# Mutating a minibinder against a bacterial selenoprotein

The target was a bacterial selenoprotein, or possibly one domain of it: MKQCSLNDFMEELKPWLDKSHIRSAELSGGDQLTIYFLDGMKNVYQIDDCNEKQIREVVSDLKKKGITVQE

The starting design was a 77-residue minibinder: SKRRRRARREALEIAKIVAENPELSLEELIRIVERWLKKYGLPSYGTREILRTLHGSAIYIIFYLVAAVFGIKFLPQ

The site on the target had a helical side, including F9, E12, L13 and W16, and a strand side, including F37 and the stretch from M41 to Q46. Loops contributed L17, H21, I22 and D39.

All structures and outcomes here were computed, and none was measured. Each trial mutated the best design so far, which we will call the parent.

## Trial 1: I62Y and F74V

The I62Y and F74V substitutions enhanced predicted affinity, and this variant became the parent. The starting design could not be placed reliably on the target. Now Y62, in the binder's fourth helix, lay against target L13 and W16, while V74, in the following loop, met target Y45. Both were plausible hydrophobic pairings, but the mutations came together, so neither could take the credit alone.

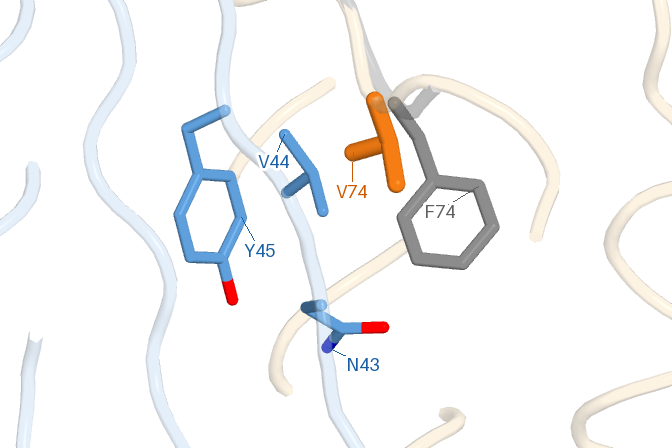
F74V beside target N43, V44 and Y45, with the old side chain in gray, the new one in orange and target residues in blue. Throughout, dashed lines are the polar contacts of just the one model drawn; only those that persist from model to model count as bonds in the text.

## Trial 2: Y60F

Relative to the parent, Y60F did not appreciably alter the modelled association, and it was not kept. Removing the hydroxyl from this fourth-helix residue cost a hydrogen bond to target D39. The ring stayed on target F37 and M41 and added K42 and N43, so the bond appeared dispensable.

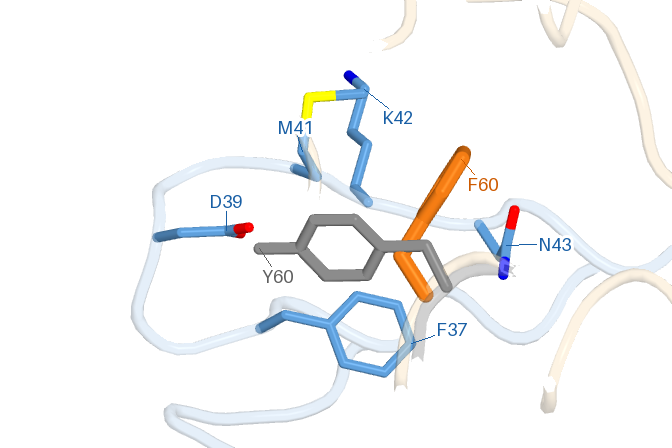
Y60F with target F37, D39, M41, K42 and N43.

## Trial 3: I59V and L75R

The outcome of I59V with L75R was a predicted loss of binding, so the parent stayed. Binder I59 had reached target W16, H21 and F37, whereas the shorter valine only grazed F37. Arginine at loop position 75 kept the backbone hydrogen bond with target V44 but lost leucine's packing against V44 and Q46. Either loss of nonpolar contact could have been responsible.

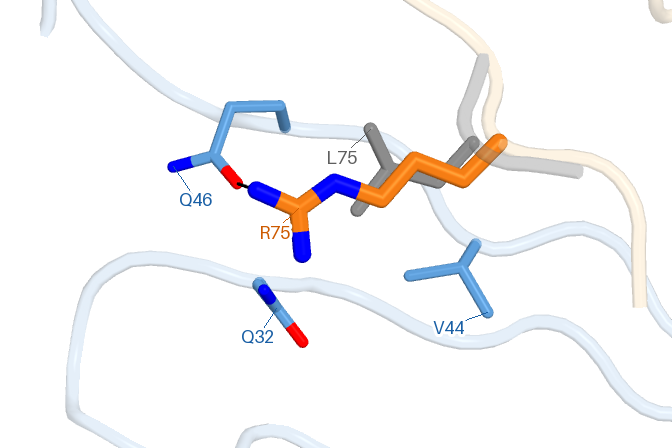
L75R beside target Q32, V44 and Q46.

## Trial 4: I72Y

Carrying I72Y, the binder was predicted to bind like the parent, which was retained. In the loop after the fourth helix, isoleucine had touched target S5, F9 and Y45. Tyrosine gave up Y45, reached target I47, and hydrogen-bonded to D49 and the L6 backbone. Elsewhere, binder F70 lost its backbone bond to target S5, and binder L75 left target Q46. The gains and losses may have cancelled.

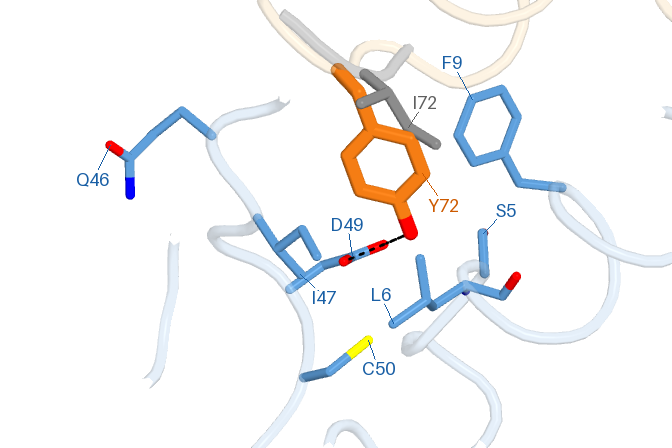
I72Y among target S5, L6, F9, I47 and D49.

## Trial 5: L54Y and Y62S

Once L54Y and Y62S were introduced, the design became a weaker binder in the prediction, and both were dropped. In the third helix, tyrosine settled against target M41, which leucine had only brushed. Serine at 62, however, lost target W16 and scarcely reached L13. Uncovering that hydrophobic patch was a likely cost, though neither mutation was tested alone.

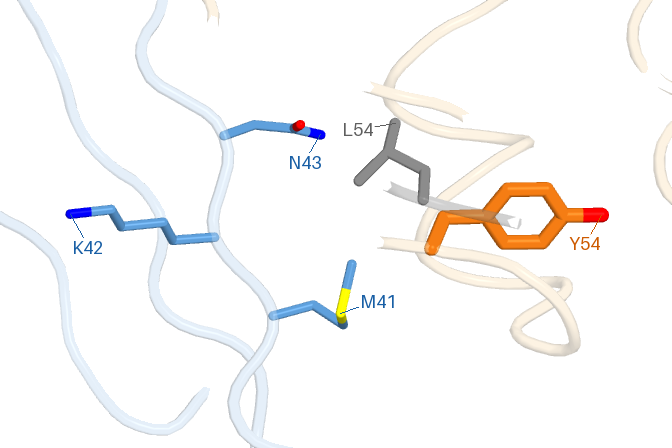
L54Y near target M41, K42 and N43.

## Trial 6: Y60K

The Y60K substitution was neutral for predicted affinity and was not carried forward. Lysine still lay along target F37 and M41, and it replaced the hydrogen bond to D39 with a salt bridge. Pairing charges means partly stripping them of water, which may have offset the attraction.

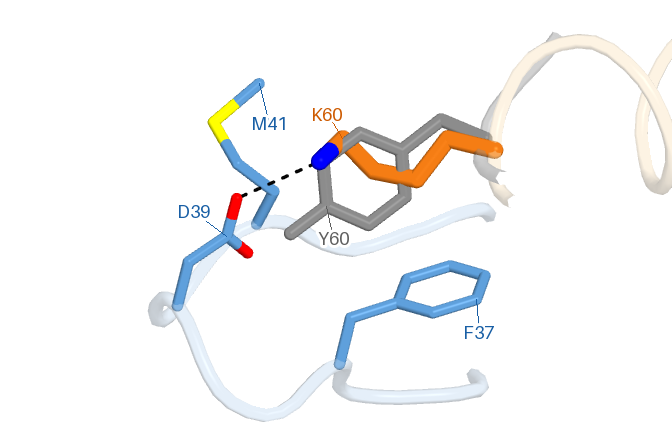
Y60K with target F37, D39 and M41.

## Trial 7: F63W

Relative to the parent, F63W weakened the computed association and was set aside. From the fourth helix, F63 had occupied a pocket lined by target L13, W16, L17, I22 and F37. Tryptophan touched all of these plus F9 and I35, but binder L75 lost contact with target Q46. Perhaps the larger ring fitted only by disturbing the rest of the interface.

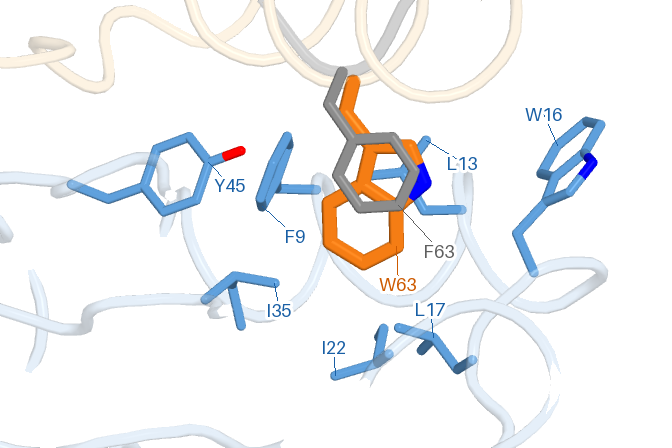
F63W among target F9, L13, W16, L17, I22 and I35.

## Trial 8: R8I

The outcome of R8I was a gain in predicted binding, giving us a new parent. Arginine, in the first helix, had packed against target E12 and formed a salt bridge with it. Isoleucine kept only the packing, so these contacts did not explain the improvement.

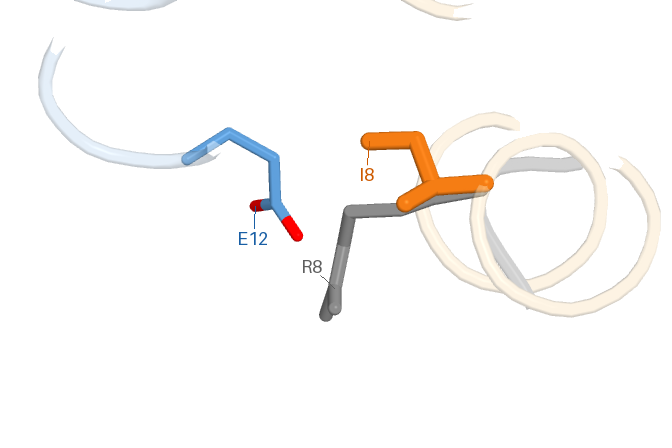
R8I beside target E12.

## Trial 9: Q77F

Carrying Q77F, the binder was expected to bind much as before, and the parent stood. The C-terminal glutamine had touched target K42 and hydrogen-bonded to its backbone. Phenylalanine kept the contact without the bond, suggesting that little depended on that bond.

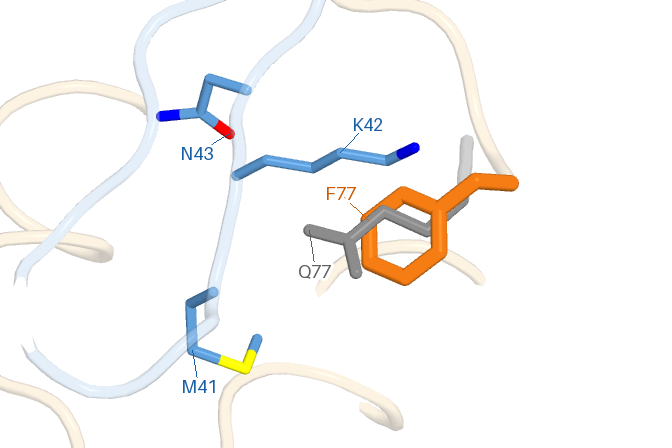
Q77F near target M41, K42 and N43.

## Trial 10: F63G

With F63G introduced, the design became a far weaker predicted binder and was discarded. Glycine left no side chain to fill the pocket between target L13, W16, L17, I22 and F37, and no reliable binding arrangement emerged. This pointed to binder F63 as an anchor, although glycine may also have destabilized the helix.

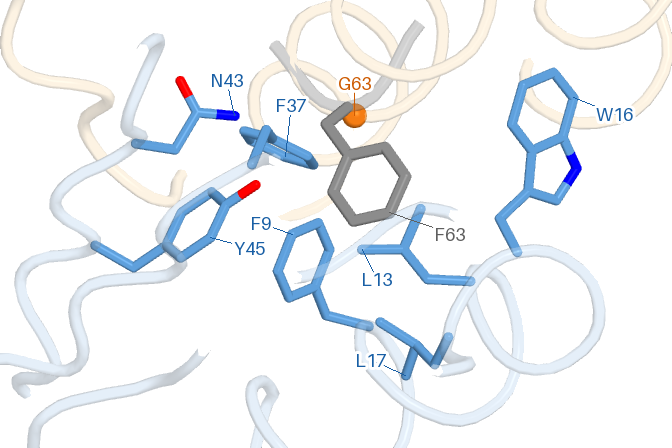
F63G with target F9, L13, W16, L17 and F37.

## Trial 11: F63A and I72M

The F63A and I72M substitutions greatly reduced predicted affinity, and neither was kept. The parent had filled the pocket with F63 and set I72 against target S5, F9 and Y45, but this variant had no dependable placement. Alanine suits helices, so an emptied pocket was the simplest explanation shared with F63G, though I72M may have contributed.

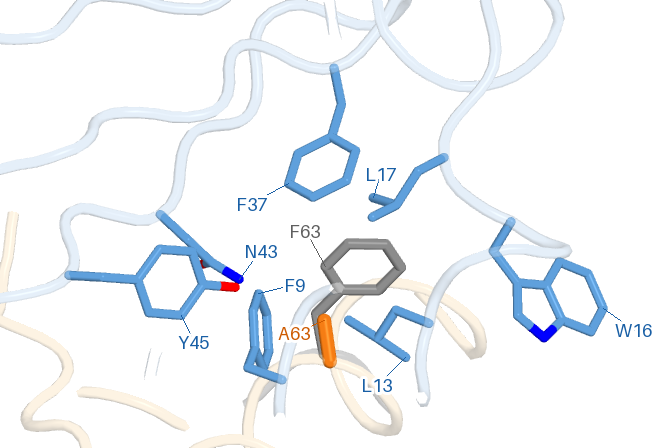
F63A with target F9, L13, W16, L17 and F37.

## Trial 12: Y60M and I72W

Relative to the parent, Y60M with I72W sharply weakened the modelled association, so both were dropped. Methionine retained target F37 and M41, adding K42 and a backbone hydrogen bond to N43. Tryptophan left target Y45 for L6, I47 and D49, and binder F70 lost its backbone bond to target S5. Tyrosine at 72 had made similar trades without penalty, so the contacts did not account for so large a loss.

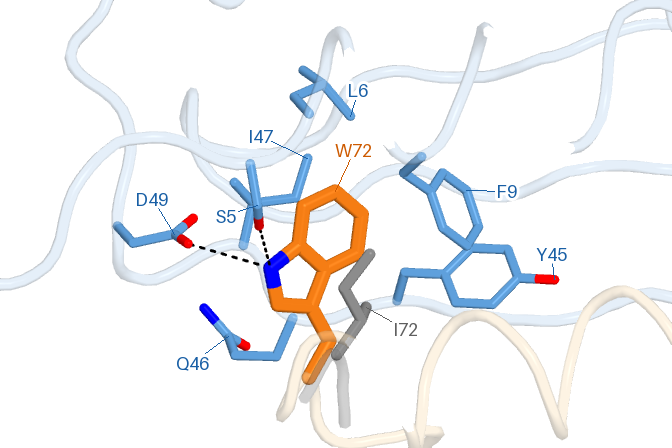
I72W among target S5, L6, F9, Y45, I47 and D49.

## Trial 13: F70H

The outcome of F70H was no real change in predicted binding, and F70 remained. At the end of the fourth helix, phenylalanine had rested on target D8, F9 and E12. Histidine kept D8 and F9 and hydrogen-bonded to E12. This partly acidic edge apparently accepted either ring.

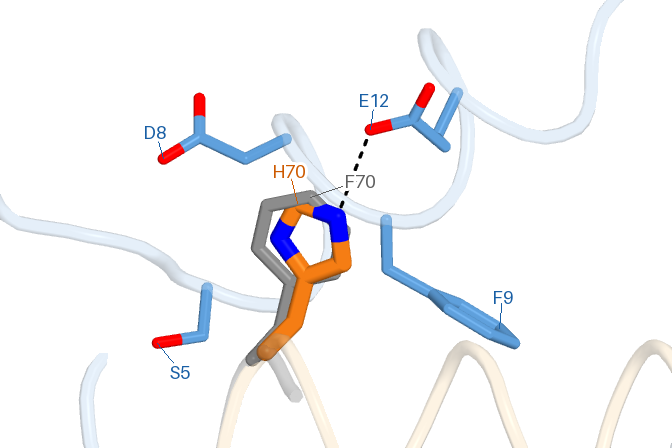
F70H beside target S5, D8, F9 and E12.

## Trial 14: Y62R

Carrying Y62R, the binder was computed to bind like the parent and did not replace it. Arginine covered target L13 and W16 as tyrosine had, while binder L12 gained target W16 and binder F63 gained target F9. Arginine's long chain and flat guanidinium group may have stood in for the ring.

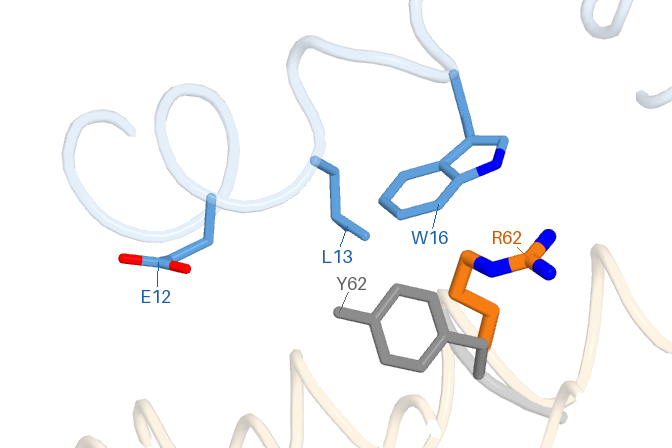
Y62R with target E12, L13 and W16.

## Trial 15: Y60A

Once Y60A was introduced, the design became a far tighter predicted binder and took over as parent. In the outgoing parent, Y60 had contacted only target F37 and M41. Alanine kept both and added a backbone hydrogen bond to target N43. Binder S57 gained target M41, although binder I59 lost target W16 and binder V74 lost target N43.

Since phenylalanine and lysine had changed little, a small side chain plausibly let the helix sit closer. The new bond was no guarantee of success, because the Y60M and I72W variant had formed it too.

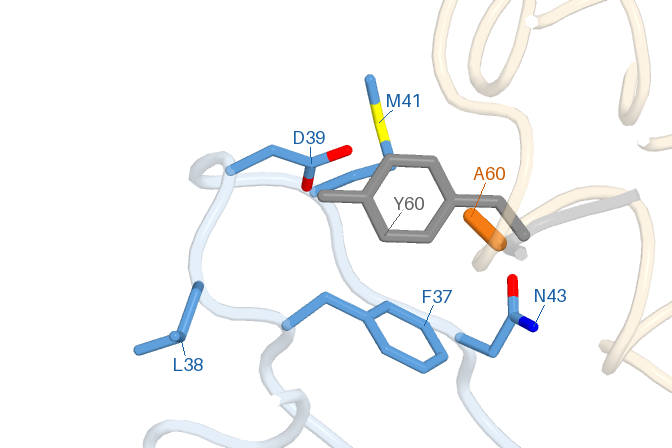
Y60A beside target F37, D39, M41 and N43.

## Trial 16: Y62F and I72S

The Y62F and I72S substitutions reduced predicted affinity and were not retained. Phenylalanine preserved the contacts with target L13 and W16. Serine hydrogen-bonded to target S5 and still touched F9, but lost Y45. The smaller, polar residue at 72 seemed the likelier cause, though it was not tested alone and contacts also shifted elsewhere.

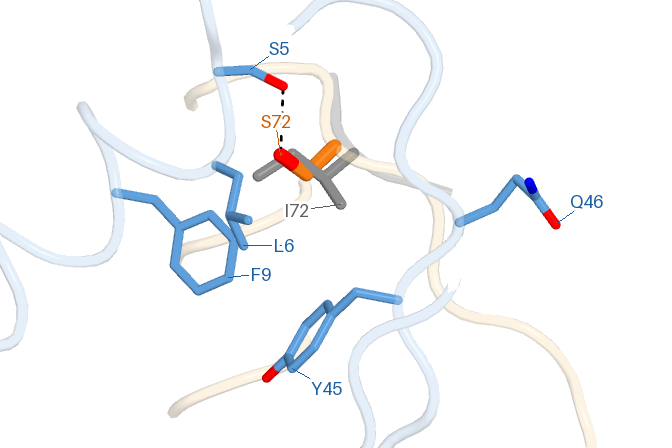
I72S near target S5, F9 and Y45.

## Trial 17: A67W

Relative to the parent, A67W greatly weakened the predicted association, so alanine stayed. Its methyl group, on the fourth helix, had nestled against target F9 and Y45. Tryptophan added target L6 and a hydrogen bond to Y45, but binder I72 lost both F9 and Y45. The bulky ring appeared to crowd out its neighbor.

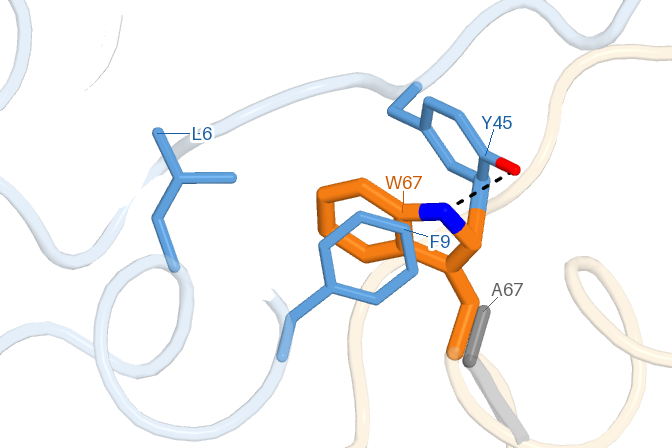
A67W among target L6, F9 and Y45.

## Trial 18: L54I

The outcome of L54I was essentially unchanged binding in the prediction, and leucine was kept. Leucine had rested on target M41, whereas isoleucine only skimmed M41, K42 and N43. That packing probably contributed little.

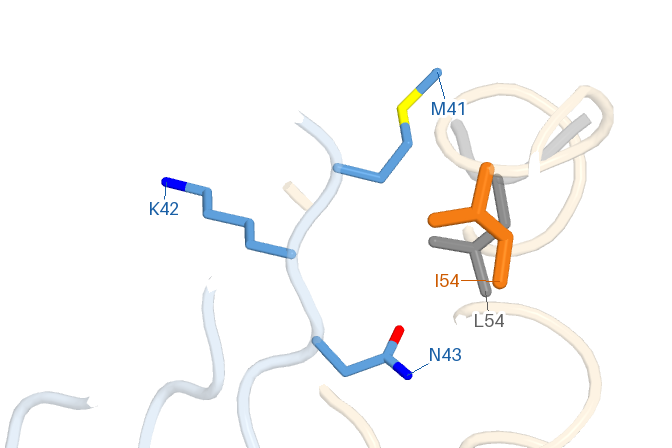
L54I near target M41, K42 and N43.

## Trial 19: Y64N

Carrying Y64N, the binder was predicted to bind like the parent, which again stood. Tyrosine, on the fourth helix, had hardly met target N43. Asparagine packed against it and hydrogen-bonded to both N43 and Y45, perhaps merely replacing bonds to water.

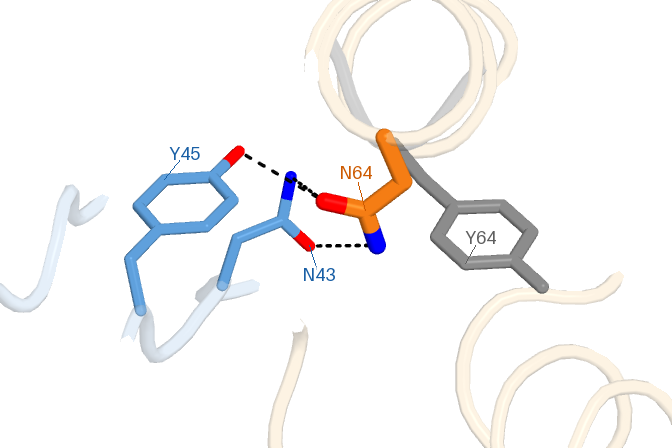
Y64N beside target N43 and Y45.

## What the target wanted from a binder

The best design carried R8I, Y60A, I62Y and F74V: SKRRRRAIREALEIAKIVAENPELSLEELIRIVERWLKKYGLPSYGTREILRTLHGSAIAIYFYLVAAVFGIKVLPQ

Its interface was modelled with confidence, and it was predicted to bind far better than the start.

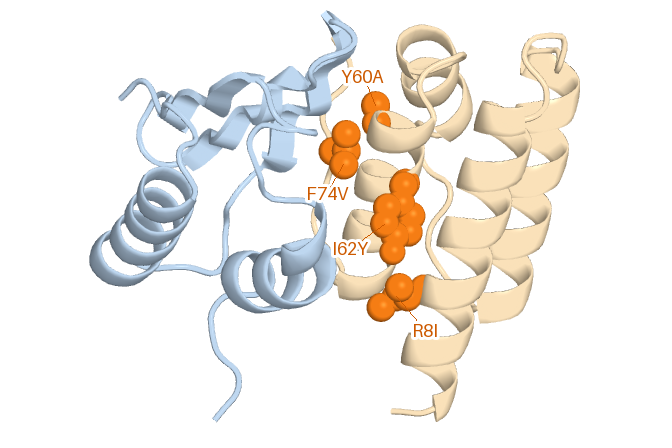
The final complex, with the target in pale blue, the binder in pale orange and the side chains that differ from the start as orange spheres.

The predictions favored a hydrophobic face on the binder's fourth helix, with side chains sized to the surface opposite. At its center, phenylalanine at 63 suited the pocket of target L13, W16, L17, I22 and F37 better than tryptophan or glycine. Position 62 appeared to need enough reach to cover target L13 and W16, which tyrosine or arginine supplied. Alanine was favored at 60, against target F37 and M41, and at 67, against target F9 and Y45.

Beyond that helix, the favored design placed nonpolar I72 and V74 against target Y45, while binder K73 and L75 paired their backbones with target Q46 and V44. Isoleucine was preferred to arginine at binder position 8, and positions 54, 64, 70 and 77 tolerated the single mutations tried.

The predictions argued against emptying or overfilling the pocket at 63 and against bulk at 60 or 67. Less certainly, because the mutations were paired, they disfavored shortening I59, serine at 62, serine or tryptophan at 72, and arginine at 75. Extra side-chain hydrogen bonds or salt bridges did not by themselves improve predicted binding, which seemed to depend more on a close hydrophobic fit.